Antibody Fv variants against the toxin RelE

Target, the addiction module toxin RelE from Sphingomonadaceae: MENGHTIAETQAYIKQAERIGLTAAERAAIKLYLSQHPDTGDLVQGSGGVRKVRFARRGTGKSGGVRVFTFYWRVDEPLYLLAVISKTKQANLSNEQINMLASITKEIKNG

Starting Fv: VH: QVQLVQSGAEVKKPGASVKVSCKASGYIFTKYSINWMRQAPGQGLEWMGWIARNPIFKKYADKFQGRVTFTLDTSISTAYMELSRLRSDDTAVYYCARIDKETDALAYWGQGTLVTVSS VL: DVVMTQSPLSLPVTLGQPASISCRSSQSLVNYDGDILLHWYLQKPGQSPQLLIYKVSNRASGVPDRFSGSGSGTDFTLKISRVEAEDVGVYYCMQTLKPPLTFGQGTKLEIK

In silico complex, binder last:
């Protein structure tokens, strides 16, 4: 189980995960799954290659889910975790948020 | 022009370690990963992993996990591959290479470093 | 892992004649942009591999037009329309879609 793809979490992702209250176990489970499936998820149109991946929140007595926004564009780069939103607070990204993701992916591609 | 220049050939005994260098020029070193491959005599090419800077990320192929270490010295634009607990079947030419942005292929290769492991 | 399978593994060719090498991938090589990340390399004796063809059919800079690539799905072909002496070496297909980066076994082209 050690052959997964390398994960890079942005500061924005880390702060959003903390605000939502994702536990260490939940964050580890998300990273494990994505490291094994780096190109999973639905492309977000207009984002420059960001994918949206849904995760159910599993814990004793907890419900709801999150959507994780990932970027995997080159095989010798990490899989970037760019953002995470709670399904109960926001169903989809706004156009402004999509434009922000496009700016971030452009910066990553350009270095 | 992108160039990757590797250190010279090495002869080692079983159980030793070897550290191969790969000096890069002609591009912004921290913007691209360095991939490592090897090729045993008369055999095909085998990927060993990659290392990136900004921030540092690494990936080792499963076969080499626990024996290989990649490092960087960004002050001299140099990547290093160290393979420990050498065995005779580690005898190979070791290559560094970089992906080209336009082709998405390993377009730039070092000249190779022969490592011979013999008792 | 994506397995890359080449045939033939040994290819003796008469000078001036055509040559053809097959490569099959165990899974799709299409990336998020729709590009197919299948590439061809030549390793001449005593040298590092050099890129010949990238993304199925695009010749790398400086590669003669007698080299061409084609393919669809998971089946790919490299063709040399007229083999020259400098074409001797081992040809590899390779994918850059998913780690581990994987190469075909190689096809050794020789002048017979």
């Amino acid at each position: 189980m050690e052959n997964g793809h390398t994960i890079a979490e942005t500061q924005a992702y880390i702060k959003q995960a903390e605000r939502i209250g994702l536990t260490a176990a939940e964050r580890a489970a998300i990273k494990l799954y994505l490291s094994q499936h780096p190109d999973t998820g639905d492309l977000v149109q207009g984002s420059g290659g960001v994918r949206k991946v849904r995760f159910a929140r599993r814990g004793t007595g907890k419900s709801g889910g999150v959507r994780v926004f990932t970027f995997y564009w080159r095989v010798d780069e990490p899989l970037y975790l760019l953002a995470v939103i709670s399904k109960t607070k926001q169903a989809n990204l706004s156009n402004e948020q999509i434009n922000m993701l496009a700016s971030i992916t452009k910066e990553i591609k350009n270095g | 022009q992108v160039q990757l220049v590797q250190s010279g050939a090495e002869v080692k005994k079983p159980g030793a370690s070897v550290k191969v260098s790969c000096k890069a020029s002609g591009y912004i070193f921290t913007k691209y990963s360095i991939n490592w491959m090897r090729q045993a005599p008369g055999q095909g090419l085998e990927w060993m992993g990659w290392i990136a800077r900004n921030p540092i990320f690494k990936k080792y192929a499963d076969k080499f996990q626990g024996r290989v270490t990649f490092t960087l010295d960004t002050s001299i634009s140099t990547a290093y591959m160290e393979l420990s607990r050498l065995r005779s079947d580690d005898t190979a030419v070791y290559y560094c290479a970089r992906i080209d942005k336009e082709t998405d292929a390993l377009a730039y290769w070092g000249q190779g470093t022969l490592v011979t492991v013999s008792s | 892992d994506v397995v890359m399978t080449q045939s033939p593994l040994s290819l003796p060719v008469t000078l001036g004649q055509p040559a053809s090498i097959s490569c099959r991938s165990s899974q799709s090589l299409v990336n998020y942009d729709g590009d197919i990340l299948l590439h061809w390399y030549l390793q001449k004796p005593g040298q590092s591999p050099q890129l010949l063809i990238y993304k199925v059919s695009n010749r790398a800079s400086g590669v003669p037009d007698r080299f061409s690539g084609s393919g669809s799905g998971t089946d790919f072909t490299l063709k040399i329309s007229r083999v020259e002496a400098e074409d001797v070496g081992v040809y590899y297909c390779m994918q850059t879609l998913k780690p581990p980066l994987t190469f075909g076994q190689g096809t050794k082209l020789e002048i017979k």

Residues are numbered sequentially along each chain, not by an antibody scheme. Binder residues are labelled heavy or light, and all others belong to the target.

The site centres on the target loop from Tyr72 to Pro78, where hydrophobic Val75 lies between basic Arg74 and acidic Asp76 and Glu77. The heavy chain meets these charges and the target's N-terminal stretch, while the light chain reaches Tyr72, Trp73, Val75, Asp39 and Lys109. All structures and outcomes here are computed, with each effect drawn from a comparison of modelled interfaces rather than a measurement.

Each round makes one or more swaps in the best design so far and is judged against it. Swaps carry forward only where stated.

1. What is the impact of heavy S33Y + light L97D on binding strength? Prediction: It decreases sharply. Heavy Ser33 hydrogen-bonds to the backbone of target Asp76, and the backbone of light Leu97 bonds to Tyr72. The variant cannot be placed reliably, so its contacts are unknown. Tyrosine may crowd Asp76, but either swap could be responsible.

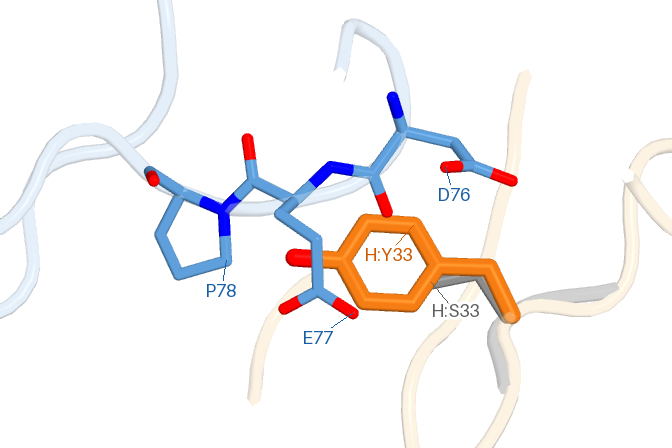
Heavy S33Y, laid onto the earlier pose beside target Asp76, Glu77 and Pro78, with the old side chain gray, the new one orange and the target blue. Each close-up shows one of several predicted models, with close polar atoms joined by dashes; the text follows the consensus of the predictions, so the two can differ.

2. Does heavy N35K weaken or strengthen the grip on the target? Prediction: It weakens it greatly. Heavy Asn35 hydrogen-bonds to target Asp76, and with lysine no dependable pose emerges. A positive charge might seem to suit an aspartate, but the longer side chain probably does not fit.

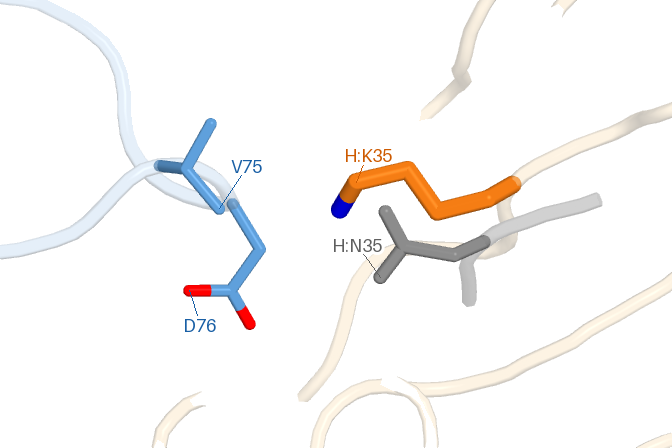
Heavy N35K with target Val75 and Asp76.

3. Does light P99A strengthen, weaken or preserve binding? Prediction: It strengthens it greatly, by this estimate. Light Pro99 rests against target His5 and Val75, whereas alanine only grazes Val75. Elsewhere, heavy Pro55 gains contact with Pro78 and heavy Phe57 with His5, while heavy Ser33 moves its bond from the backbone of Asp76 to the side chain. Heavy Asn35 releases Asp76, and heavy Trp50 leaves Thr6. A small, less constrained residue may let the interface resettle. The swap is kept.

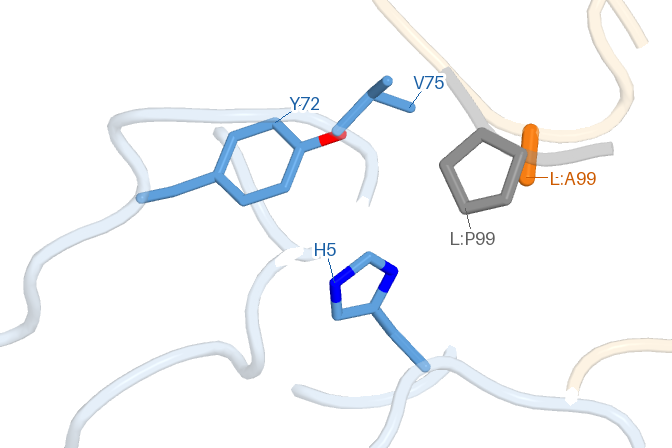
Light P99A with target His5, Tyr72 and Val75.

4. What is the binding outcome of light A99W? Prediction: Impaired binding. Tryptophan lies against target Val75 more fully than alanine does, yet the added contact does not pay. This position seems to prefer a small side chain.

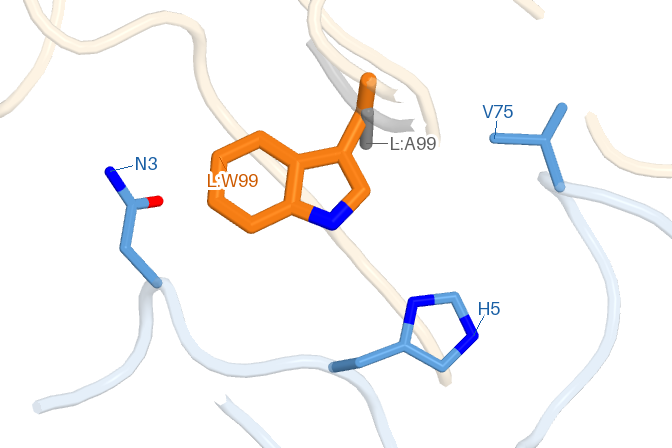
Light A99W with target Asn3, His5 and Val75.

5. How does heavy I34M + light L101I affect binding strength? Prediction: It increases. Heavy residue 34 has no lasting target contact in either form, and light residue 101 touches Val75 in both. Heavy Ser33 returns to the Asp76 backbone, heavy Asn35 regains Asp76, and heavy Trp50 trades packing at Val75 for Thr6, while heavy Pro55 leaves Pro78. Subtle repacking may explain the gain, though neither swap can be credited alone. Both are kept.

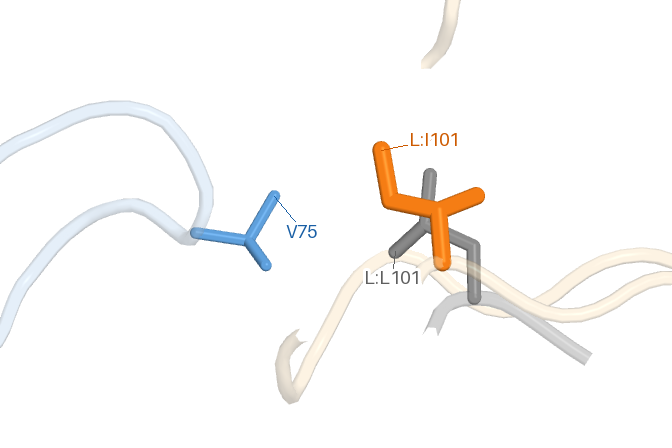
Light L101I with target Val75.

6. Does heavy S33L + light N31H loosen or tighten the grip? Prediction: It loosens it greatly. Leucine still touches target Asp76 but lacks the hydroxyl that bonds to its backbone. Light Asn31 only brushes Arg51, whereas histidine bonds to Arg74 and the Trp73 backbone. The pose shifts, and heavy Asn35 also loses Asp76. Disrupted bonding there may outweigh the new contacts, but the two swaps are not separated.

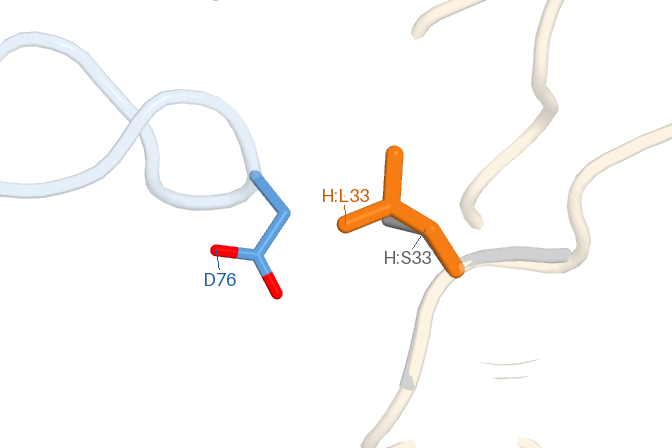
Heavy S33L beside target Asp76, with the old binder laid onto the new pose.

7. Is heavy S33Q likely to strengthen, weaken or preserve binding? Prediction: It weakens it, by this estimate. Glutamine keeps serine's bond to the target Asp76 backbone and adds one to Glu77. However, heavy Lys101 now sits close to the similarly charged Arg74. Making room for a longer side chain may cost more than the extra bond returns.

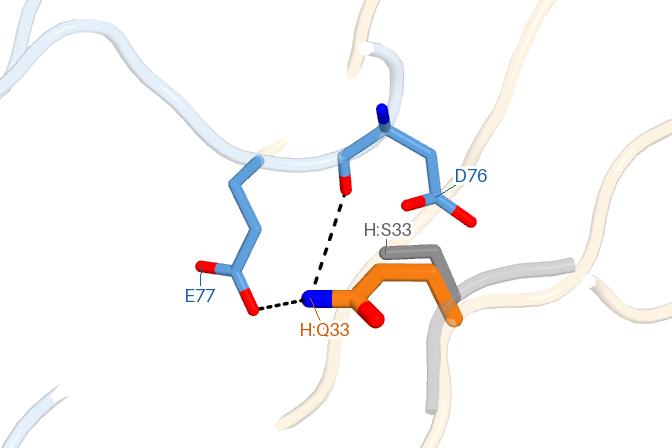
Heavy S33Q with target Asp76 and Glu77.

8. How does binding fare with heavy D104N? Prediction: Essentially unchanged binding. The aspartate's salt bridge to target Arg74 gives way to faint contact with Trp73 and Arg74, and heavy Gln65 gains a bond to Asn3. Either the bridge contributes little or its loss is offset.

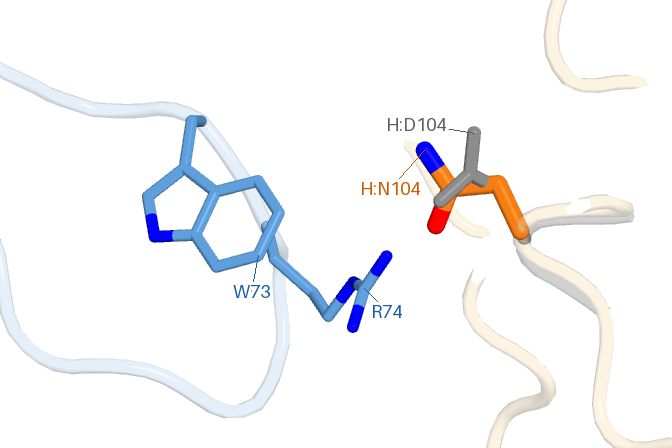
Heavy D104N with target Trp73 and Arg74.

9. What does heavy K59R do to binding strength? Prediction: It is about the same. Lysine bonds to the backbone of target Asn3 and Gly4, while arginine keeps Gly4 and takes up His5. Both are long, positive hydrogen-bond donors, and they appear to serve equally well.

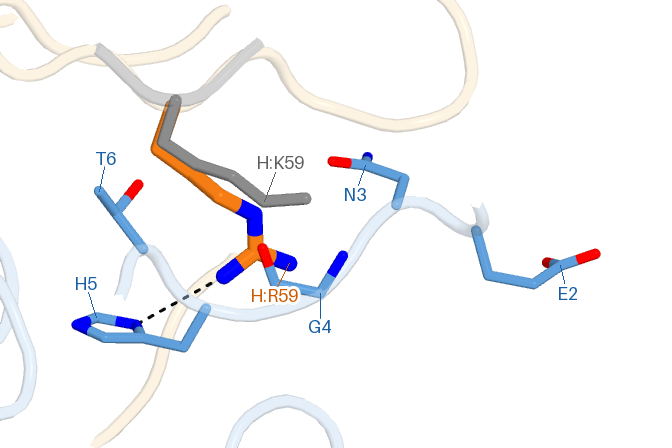
Heavy K59R with the target stretch from Glu2 to Thr6.

10. Does heavy A52G weaken or strengthen the grip? Prediction: It strengthens it. Neither residue makes steady contact with the target, but neighbouring heavy Arg53 gains a salt bridge to Glu77 and a bond to the Ile108 backbone. Glycine's small size or backbone freedom may let the loop bring that arginine into reach. The swap is kept.

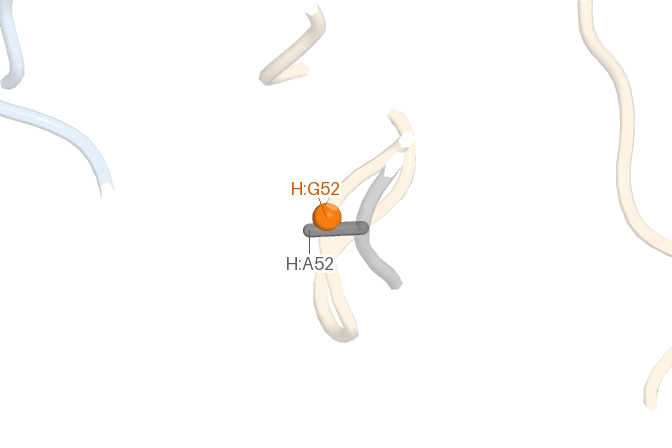
Heavy A52G, with no target residue near enough to draw.

11. Would heavy S33R strengthen, weaken or preserve binding? Prediction: It weakens it greatly, by this estimate. Arginine retains the bond to the target Asp76 backbone and forms a salt bridge with Glu77. Meanwhile heavy Arg53 loses Glu77 and Ile108, and heavy Lys59 loses Asn3. The bulky newcomer appears to displace an existing partner, again suggesting that this position has little room.

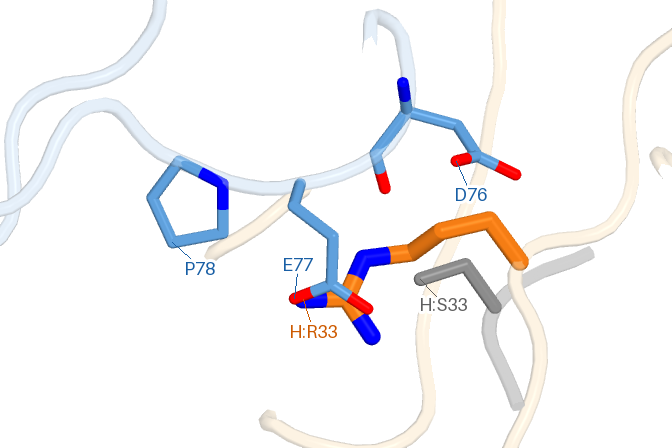
Heavy S33R with target Asp76, Glu77 and Pro78.

12. What is the binding outcome of light K98W? Prediction: Impaired binding. Lysine forms a salt bridge with target Asp39. Tryptophan instead leans on Asp39 and Tyr72, and light Tyr32 picks up Phe71. The extra packing apparently cannot replace the charge pair.

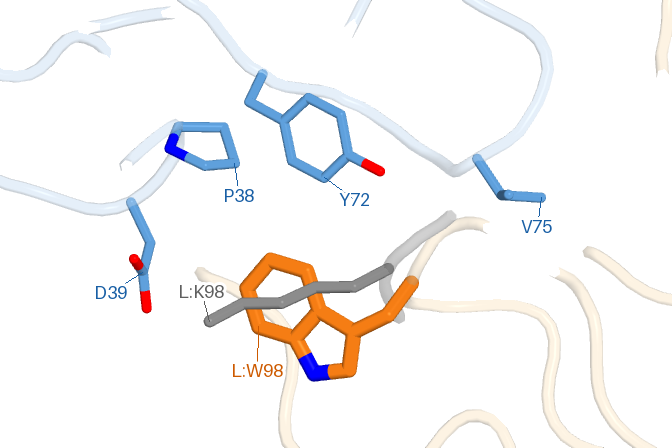
Light K98W with target Pro38, Asp39, Tyr72 and Val75.

13. What is the impact of heavy W50R on binding strength? Prediction: It decreases sharply. Tryptophan spans target Thr6, Asp76, Glu77 and Pro78 and bonds to the Val75 backbone. Arginine keeps only that bond and the Asp76 contact, and heavy Arg53 loses Glu77 and Ile108. The broad ring probably offers a fit that a positive charge cannot match, even beside acidic residues.

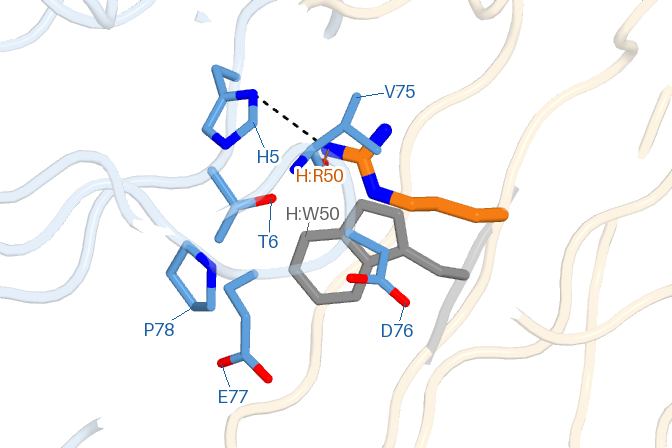
Heavy W50R with target His5, Thr6 and Val75 through Pro78.

14. Does light Y32R loosen or tighten the grip? Prediction: It loosens it. Tyrosine covers target Gly48, Gly49, Trp73 and Lys109, and hydrogen-bonds to that lysine. Arginine keeps Gly49 but otherwise turns to Phe71 and the Tyr72 backbone. A flat, neutral ring likely suits this patch better than another positive charge near Lys109.

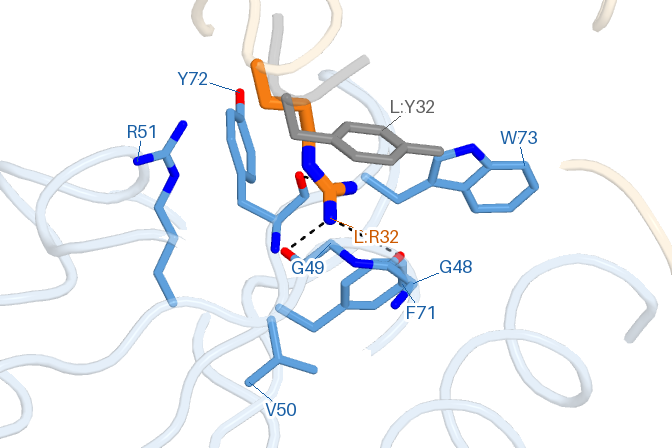
Light Y32R with target Gly48 through Arg51 and Phe71 through Trp73.

15. Does light T96S strengthen, weaken or preserve binding? Prediction: It preserves it, by this estimate. Both side chains only skim target Val75, so threonine's methyl group seems dispensable. Heavy Asp62 gains a bond to Asn3 without evident benefit.

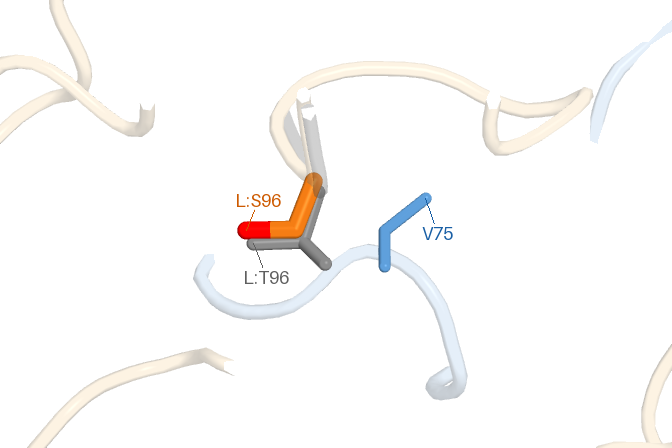
Light T96S with target Val75.

16. How does binding fare with heavy F57Y? Prediction: Essentially unchanged binding. Either ring sits against target Thr6, Ala8 and Pro78, and the added hydroxyl finds no bonding partner on the target.

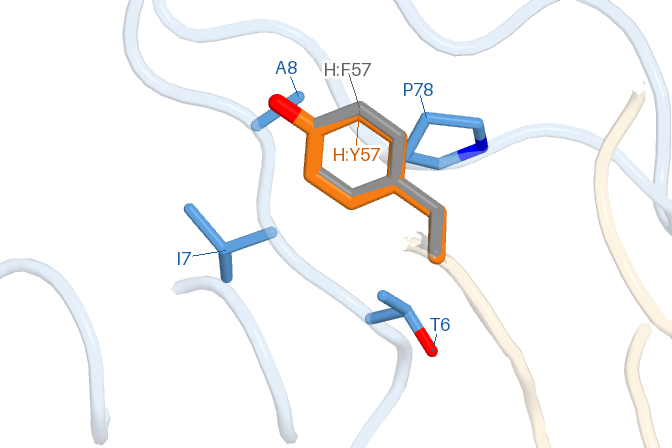
Heavy F57Y with target Thr6, Ile7, Ala8 and Pro78.

The best design overall comes from round 10 and carries heavy I34M + heavy A52G + light P99A + light L101I. Its interface is modelled with confidence, and its predicted binding is far better than that of the start.

Final Fv: VH: QVQLVQSGAEVKKPGASVKVSCKASGYIFTKYSMNWMRQAPGQGLEWMGWIGRNPIFKKYADKFQGRVTFTLDTSISTAYMELSRLRSDDTAVYYCARIDKETDALAYWGQGTLVTVSS VL: DVVMTQSPLSLPVTLGQPASISCRSSQSLVNYDGDILLHWYLQKPGQSPQLLIYKVSNRASGVPDRFSGSGSGTDFTLKISRVEAEDVGVYYCMQTLKAPITFGQGTKLEIK

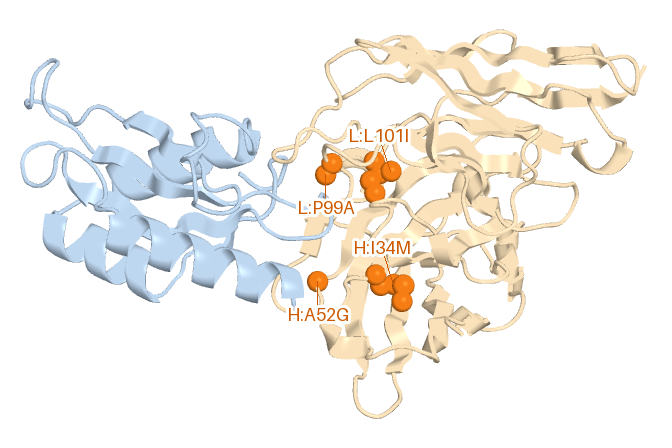
The final complex, with the target pale blue, the binder pale orange and side chains that differ from the start as orange spheres.

What does this target want? The predictions favour compact hydrogen-bond donors at target Asp76, namely heavy Ser33 and heavy Asn35. Around them they favour aromatic rings: heavy Trp50, light Tyr32, and phenylalanine or tyrosine at heavy 57. Positive side chains suit light 98, facing Asp39, heavy 53, facing Glu77, and heavy 59, along the target's N-terminal backbone. In support, the predictions prefer alanine at light 99, glycine at heavy 52, and heavy Met34 together with light Ile101. Conservative swaps at heavy 104 and light 96 are tolerated.

They disfavour bulk at heavy 33 or light 99, lysine at heavy 35, tryptophan at light 98, and arginine in place of the rings at heavy 50 or light 32. In these models, a small residue that lets its neighbours engage can do more than a large one that adds contacts of its own.